# A nanobody against Acinetobacter aminodeoxychorismate lyase

A loop histidine, set beside helices that mix leucines with charged side chains, marked the site approached by a nanobody on aminodeoxychorismate lyase from Acinetobacter. The structures described here were generated by modelling, and every effect on binding was predicted from them rather than measured.

Target sequence: MQCFKNAQPVLDISLLDRAFHYGDGCFTTGRIRNNVIELEDLHLARLKLACEKLHLNVNLELINQSIEKLKLEHKILNGTFKIVISRGEGQRGYSLPEHDADFWFYFYSKETQDFQYELIQAGVLTQSIGLLAPNLVGVKSLNRLEQVLLKKEADEKKWAEALVTDIQGSVVEGVSSNCFVRINNTWITPELRYNGVHGIMRTEILLRMKQQGISCEQRRINQNEIPNIRSLFFCNALSPMKIVTELNSEQLNTQACIDLFHHLQLNQIR

Starting nanobody, 114 residues: QVQLVETGGGLVQPGGSLRLSCTASGFDSSDYDYTWYRQAPGKQRELVAVIIDAFGYTNYTDSVRGRFTISRDNTKNMVYLQMNSLKPEDTAVYYCNVDDPSSWGQGTQVTVSS

Predicted structure:
Amino acid sequence: MQCFKNAQPVLDISLLDRAFHYGDGCFTTGRIRNNVIELEDLHLARLKLACEKLHLNVNLELINQSIEKLKLEHKILNGTFKIVISRGEGQRGYSLPEHDADFWFYFYSKETQDFQYELIQAGVLTQSIGLLAPNLVGVKSLNRLEQVLLKKEADEKKWAEALVTDIQGSVVEGVSSNCFVRINNTWITPELRYNGVHGIMRTEILLRMKQQGISCEQRRINQNEIPNIRSLFFCNALSPMKIVTELNSEQLNTQACIDLFHHLQLNQIR
Amino acid sequence: QVQLVETGGGLVQPGGSLRLSCTASGFDSSDYDYTWYRQAPGKQRELVAVIIDAFGYTNYTDSVRGRFTISRDNTKNMVYLQMNSLKPEDTAVYYCNVDDPSSWGQGTQVTVSS
Repeated sequence: MQCFKNAQPVLDISLLDRAFHYGDGCFTTGRIRNNVIELEDLHLARLKLACEKLHLNVNLELINQSIEKLKLEHKILNGTFKIVISRGEGQRGYSLPEHDADFWFYFYSKETQDFQYELIQAGVLTQSIGLLAPNLVGVKSLNRLEQVLLKKEADEKKWAEALVTDIQGSVVEGVSSNCFVRINNTWITPELRYNGVHGIMRTEILLRMKQQGISCEQRRINQNEIPNIRSLFFCNALSPMKIVTELNSEQLNTQACIDLFHHLQLNQIR
Repeated sequence: QVQLVETGGGLVQPGGSLRLSCTASGFDSSDYDYTWYRQAPGKQRELVAVIIDAFGYTNYTDSVRGRFTISRDNTKNMVYLQMNSLKPEDTAVYYCNVDDPSSWGQGTQVTVSS
């Protein structure tokens, strides 16, 4: 793991950093392959919106500077990255400090190959998530405690992913992924109006579905519709499709997901 | 379900401009994706432009990039397609879509002819 703060190598973080004290920032995680950030335009668009909503002033061109410095130490960049935008150092209290935000770039070197779909067993978690404040909807903030507790339940049940509901009884997403379901021969993904993560891969899949003329509804899915699910997959920026073979021990149709994976060419992400 | 009404089409000379409007009803969220498609005579319906609401992200098919701009009015559930530097190959019926329903409205005709 290598880490850059504002495109300079670093081994530590300030004791006064508001990301540590308050989760005062936002982030994105993705894959670098052959020196290229996959889906870079979507990652930058999501970060830009988050920075606008959080009033973070940051130079996103630092992504290029960070990559160029990594290239000095690597013949070719392959692996995963994490970008963190932190408010930076601040005094006690919630008032905003008078300085630019810090741009953090983490690189984890790893062999990469074309994406493959995975087959998993899953279930529905008993813990629910809440609703976000309206001005925080769409922000992938550093405040991830709900997901930490959901992951604990999923690990106890030995599920790599699981369906998560909210306090209103809506199906929202997976623990660290978005979800797509097939009900009555229709693809549906939750609308994510009040919570959930507006995922990079979810967005790419929806765009490719539109380009290929494949219908997908973005709507509320009530938890009482879960027995009607005939196909289900999870997706995130590091895995375009985790196909569910069984949901709470009920068999699902995996072929519809496999066909979609190939039709959309999800093995080829740029 | 969702109702979509496209307006603003017409006859225009090459190099001219038009602004298409889409009024969407039956939902009330600014978090949906809004898409313009077009269909020329004898051709398949093709994607023209998309605005991905959650990010404010826009994307375009290559043939219109730099000439067309998709935008929205967050207060009115309205989506626009500003079409500049129009060419004869832009002649088509233009449709808007909000969540890729199985049905399509009548669309709005754009004709680019000298």

Numbering runs sequentially along each chain and follows no antibody scheme. In the starting model the histidine, target His198, lay against Ala54 and Phe55 of the binder's CDR2, while binder Tyr57 rested on a nearby helix. In CDR1, Asp28 formed a salt bridge with target Arg193 and Asp33 a hydrogen bond to target Gln218. Framework Leu47 met target Gln211, and Asp100 of CDR3 met target Ser215. Each step made one replacement in the running best and was judged against it.

Step 1. With Asp31Trp, in CDR1, predicted binding was stronger. The aspartate had only grazed target Arg193, whereas the tryptophan packed against it. An indole offers a broad face to an arginine's flat guanidinium group and aliphatic stem, which probably served better than a poorly engaged negative charge. The replacement entered the running best.

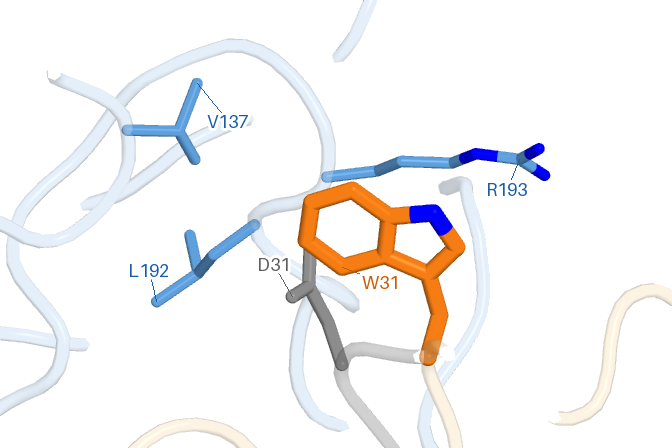
Asp31Trp beside target Val137, Leu192 and Arg193, with the old side chain in gray, the new one in orange and target residues in blue. Here and below, any dashes link polar atoms that lie close in one sampled model; the text follows the consensus of the predictions, so the two can differ.

Step 2. Phe55His, in CDR2, had a large negative predicted effect. The phenylalanine had lain among target Leu42, Arg46, His198, Ile200 and Thr203, but the histidine variant could not be placed reliably. A polar imidazole may have been a poor match for surroundings rich in hydrocarbon, although there were no new contacts against which to check that inference. Phe55 was retained.

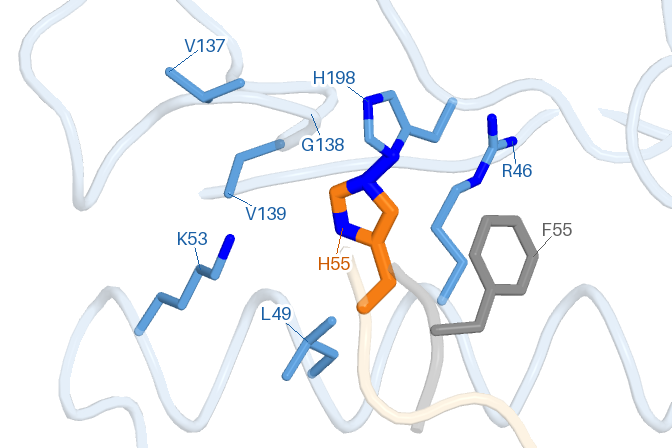
Phe55His, with target residues including Arg46, Leu49 and His198.

Step 3. Tyr57Trp, also in CDR2, left predicted binding about the same. The tryptophan preserved the tyrosine's contacts with target Asp41, Leu42 and Ala45 and extended to Thr203 and Leu207. At the same time, binder Ile52 lost its packing against target Leu207, so the larger ring may simply have taken over surface that a neighbour already covered. The running best kept Tyr57.

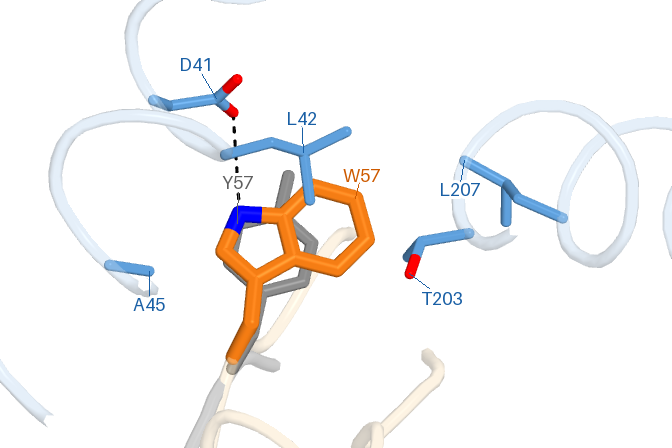
Tyr57Trp among target Asp41, Leu42, Ala45, Thr203 and Leu207.

Step 4. The CDR2 replacement Val50Met gave a poorer predicted binder. Both side chains lay against target Leu207 and Lys210, and the differences appeared elsewhere. Binder Thr35 gained a hydrogen bond to target Lys210, but binder Asp99 no longer packed against target Gln218, and binder Asp100 came close to the like charge of target Glu217. The longer side chain plausibly shifted the fit at the expense of CDR3. Valine stayed.

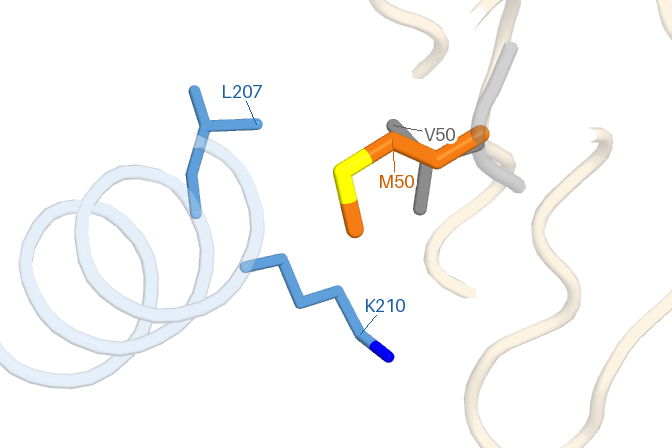
Val50Met next to target Leu207 and Lys210.

Step 5. After Thr35Lys, in CDR1, the modelled interface deteriorated sharply. The threonine had made only glancing contact with target Lys210, and with lysine in its place no dependable arrangement of the complex emerged. A long cationic side chain next to a target lysine could have brought repulsion, crowding or both. The replacement was discarded.

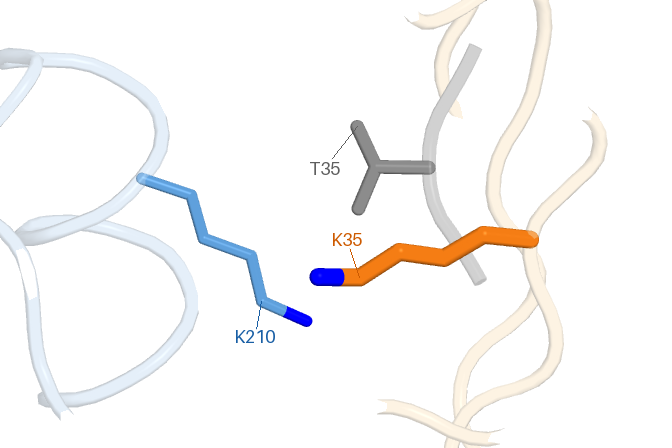
Thr35Lys with target Lys210.

Step 6. Tyr57Phe was expected to hurt binding. Without the hydroxyl, the ring still met target Asp41 and Leu42 but no longer reached Ala45. Since tryptophan had kept that contact and been tolerated, the position seemed to suit an aromatic side chain with more reach than phenylalanine, or one bearing a polar group. Tyrosine again remained.

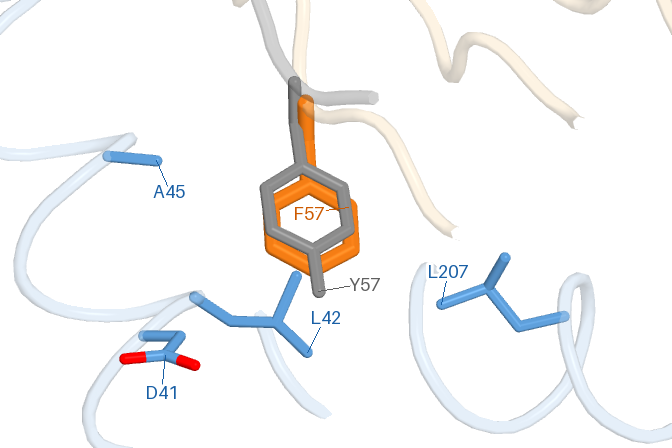
Tyr57Phe alongside target Asp41, Leu42, Ala45 and Leu207.

Step 7. For Asp99Trp, in CDR3, predicted binding was weaker. The aspartate had formed a salt bridge with target Lys210 and had both packed against and hydrogen-bonded to Gln218. The tryptophan exchanged these interactions for packing against target Leu206 and Lys210, while binder Asp100 came into contact with target Glu217. Lost polar contacts, added bulk and the meeting of two acidic side chains were all possible causes, which this step alone could not separate. Asp99 was kept.

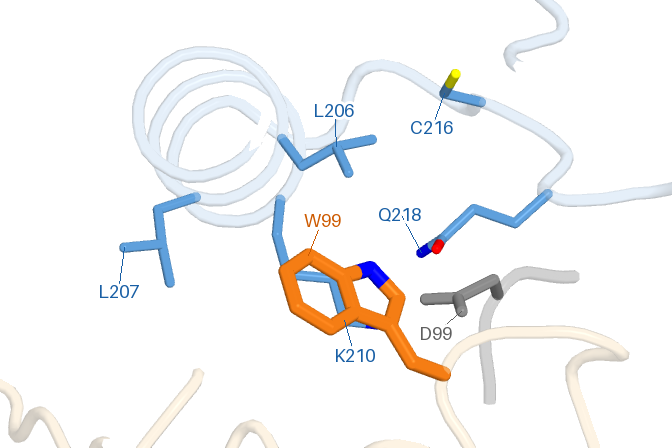
Asp99Trp with target Leu206, Leu207, Lys210, Cys216 and Gln218.

Step 8. The predicted effect of Phe55Trp was roughly neutral. The indole held on to target Arg46 and Thr203, gave up Leu42, His198 and Ile200, and lay against Ala45 and Leu49. One largely nonpolar patch had apparently been traded for another of similar worth, and the running best was left unchanged.

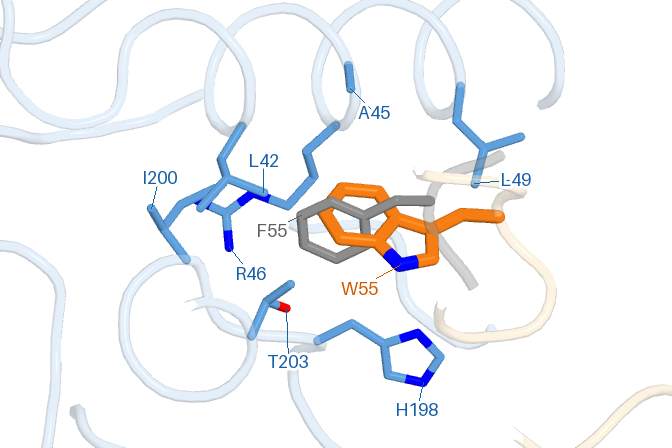
Phe55Trp amid target Leu42, Ala45, Arg46, Leu49, His198, Ile200 and Thr203.

Step 9. With Gly56Arg, in CDR2, the modelled interface improved. Glycine, having no side chain, had scarcely reached target Leu49. The arginine packed against that leucine and formed a salt bridge with target Glu52. Its hydrocarbon stem and charged tip appeared well matched to a helix presenting a nonpolar residue and an acid about one turn apart. Arg56 was carried forward together with Trp31.

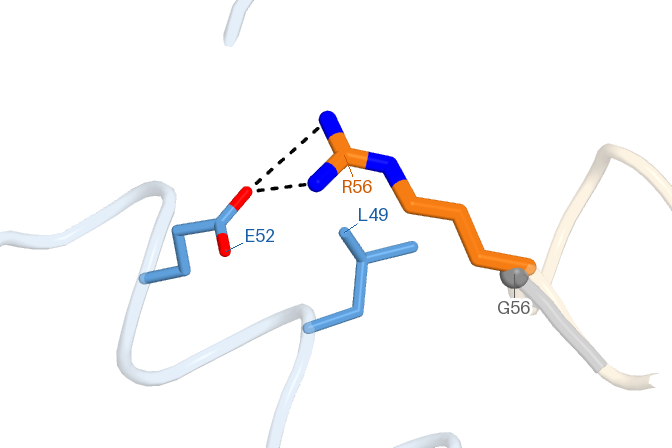
Gly56Arg beside target Leu49 and Glu52.

Step 10. Tyr57Arg produced a far poorer predicted binder. The tyrosine had covered target Asp41, Leu42 and Ala45, whereas the arginine variant had no trustworthy placement on the target. Although Asp41 offered an opposite charge, a flexible cation presumably could not substitute for a ring resting on the helix. The replacement was not adopted.

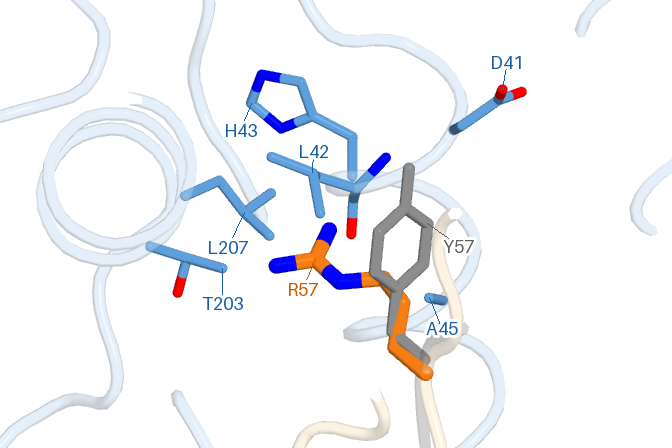
Tyr57Arg laid onto the earlier design's pose, with target Asp41, Leu42, His43, Ala45, Thr203 and Leu207.

Step 11. Asp99Leu was expected neither to help nor to hurt appreciably. The salt bridge with target Lys210 disappeared, and packing against Gln218 dwindled to a light touch. The bridge therefore seemed to contribute little on balance, as often happens when pairing two charges barely repays their loss of water. This made bulk or the repositioning of binder Asp100 a likelier explanation for step 7. The running best retained aspartate.

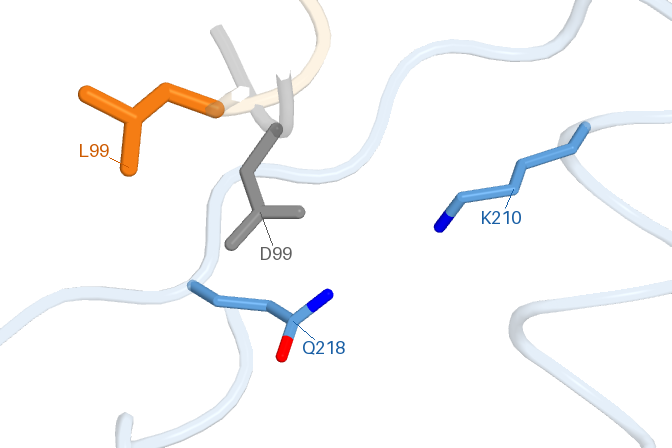
Asp99Leu near target Lys210 and Gln218.

Step 12. Phe55Leu had a positive predicted effect. The leucine packed against target Arg46 and Thr203 but lacked the phenylalanine's contacts with Leu42, Ala45, His198 and Ile200. In CDR1, Tyr32 came to rest against target Glu191, while Trp31 lost its packing against target Arg193. These contacts did not readily explain the gain, though a smaller side chain that was still hydrophobic may have let the whole nanobody settle differently. Leu55 joined the running best.

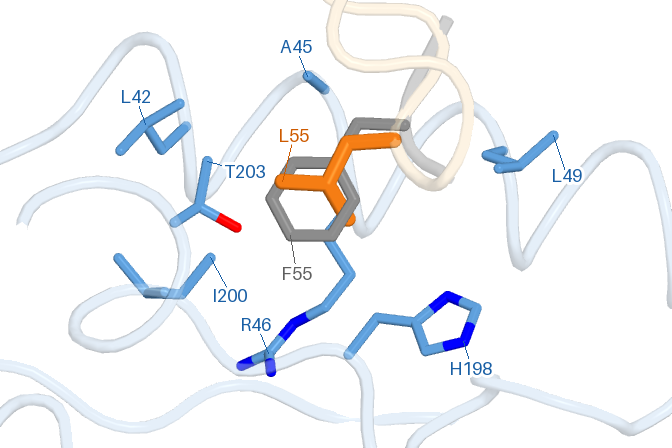
Phe55Leu with target Leu42, Ala45, Arg46, Leu49, His198, Ile200 and Thr203.

Step 13. Following Tyr32Arg, in CDR1, predicted binding was essentially unchanged. The tyrosine had leaned on target Glu191, but the arginine found no lasting partner despite that residue's opposite charge. The tyrosine's contact was thus probably of minor value. With nothing gained, Tyr32 stayed.

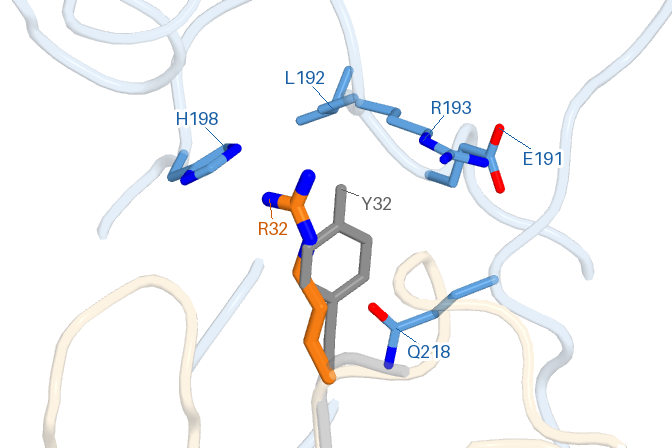
Tyr32Arg with target Glu191, Leu192, Arg193, His198 and Gln218.

Step 14. Tyr57Arg, now made in the design carrying Leu55, left predicted binding much weaker. Tyrosine had still been lying against target Asp41, Leu42 and Ala45, and once more the arginine variant could not be positioned with confidence. The preference for a ring here apparently held with either phenylalanine or leucine at binder position 55. The replacement was set aside.

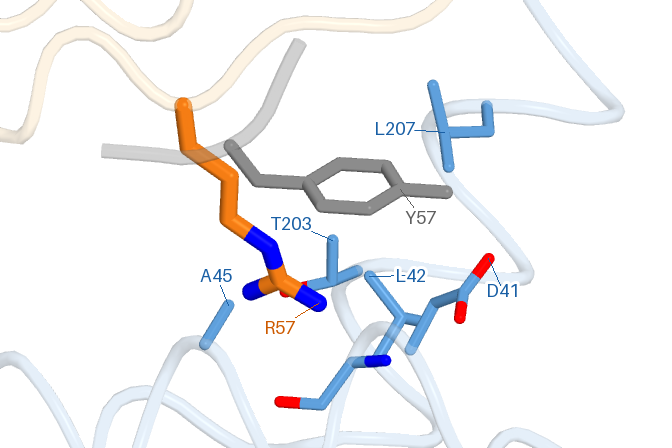
Tyr57Arg superimposed on the earlier design's pose, with target Asp41, Leu42, Ala45, Thr203 and Leu207.

Step 15. Ile52Val, in CDR2, gave a comparable predicted binder. Valine, smaller by one carbon, met target Thr203 and Leu207 just as isoleucine had, which suggested that either branched side chain could cover this patch. Ile52 was retained.

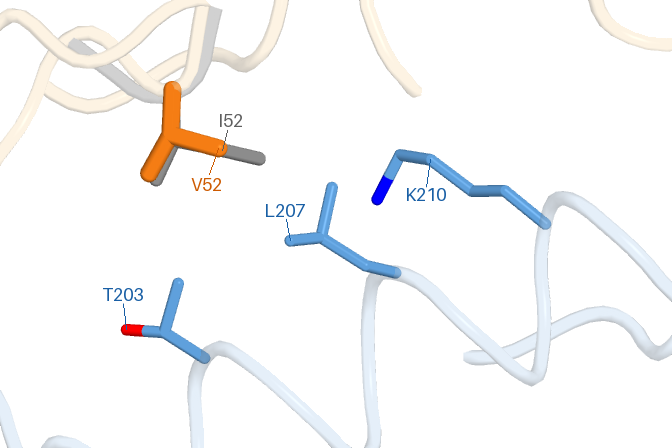
Ile52Val beside target Thr203, Leu207 and Lys210.

The best design overall was the one reached in step 12, carrying Asp31Trp, Phe55Leu and Gly56Arg. It was a far better predicted binder than the starting nanobody, and its interface was modelled with confidence.

Final sequence: QVQLVETGGGLVQPGGSLRLSCTASGFDSSWYDYTWYRQAPGKQRELVAVIIDALRYTNYTDSVRGRFTISRDNTKNMVYLQMNSLKPEDTAVYYCNVDDPSSWGQGTQVTVSS

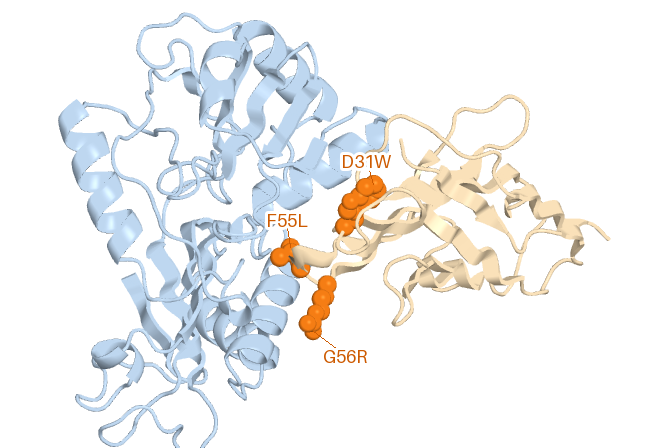
The whole final complex, with the target in pale blue, the binder in pale orange and the side chains that differ from the start as orange spheres.

Taken together, the predictions favoured an interface centred on CDR2 and the target's helices. Binder position 55 called for a hydrophobic side chain against target Arg46 and Thr203, with leucine ahead of phenylalanine and tryptophan. Position 56 favoured an arginine spanning target Leu49 and Glu52, and position 57 a tyrosine or tryptophan over target Asp41, Leu42 and Ala45. Compact branched residues, valine at 50 and isoleucine or valine at 52, suited the surface around target Leu207.

Outside CDR2, tryptophan was preferred to aspartate at binder position 31, although its packing did not persist in the final model, and positions 32 and 99 could shed contacts at little predicted cost. Binder Asp33 engaged target Lys210 and Gln218, and binder Asp100 hydrogen-bonded to target Ser215 and the backbone of Cys216, but neither aspartate was varied, so their importance remained untested. The predictions weighed most heavily against lysine at binder position 35, histidine at 55 and arginine at 57. They also disfavoured phenylalanine at 57, as well as methionine at 50 and tryptophan at 99, two enlargements that each brought binder Asp100 towards the like charge of target Glu217.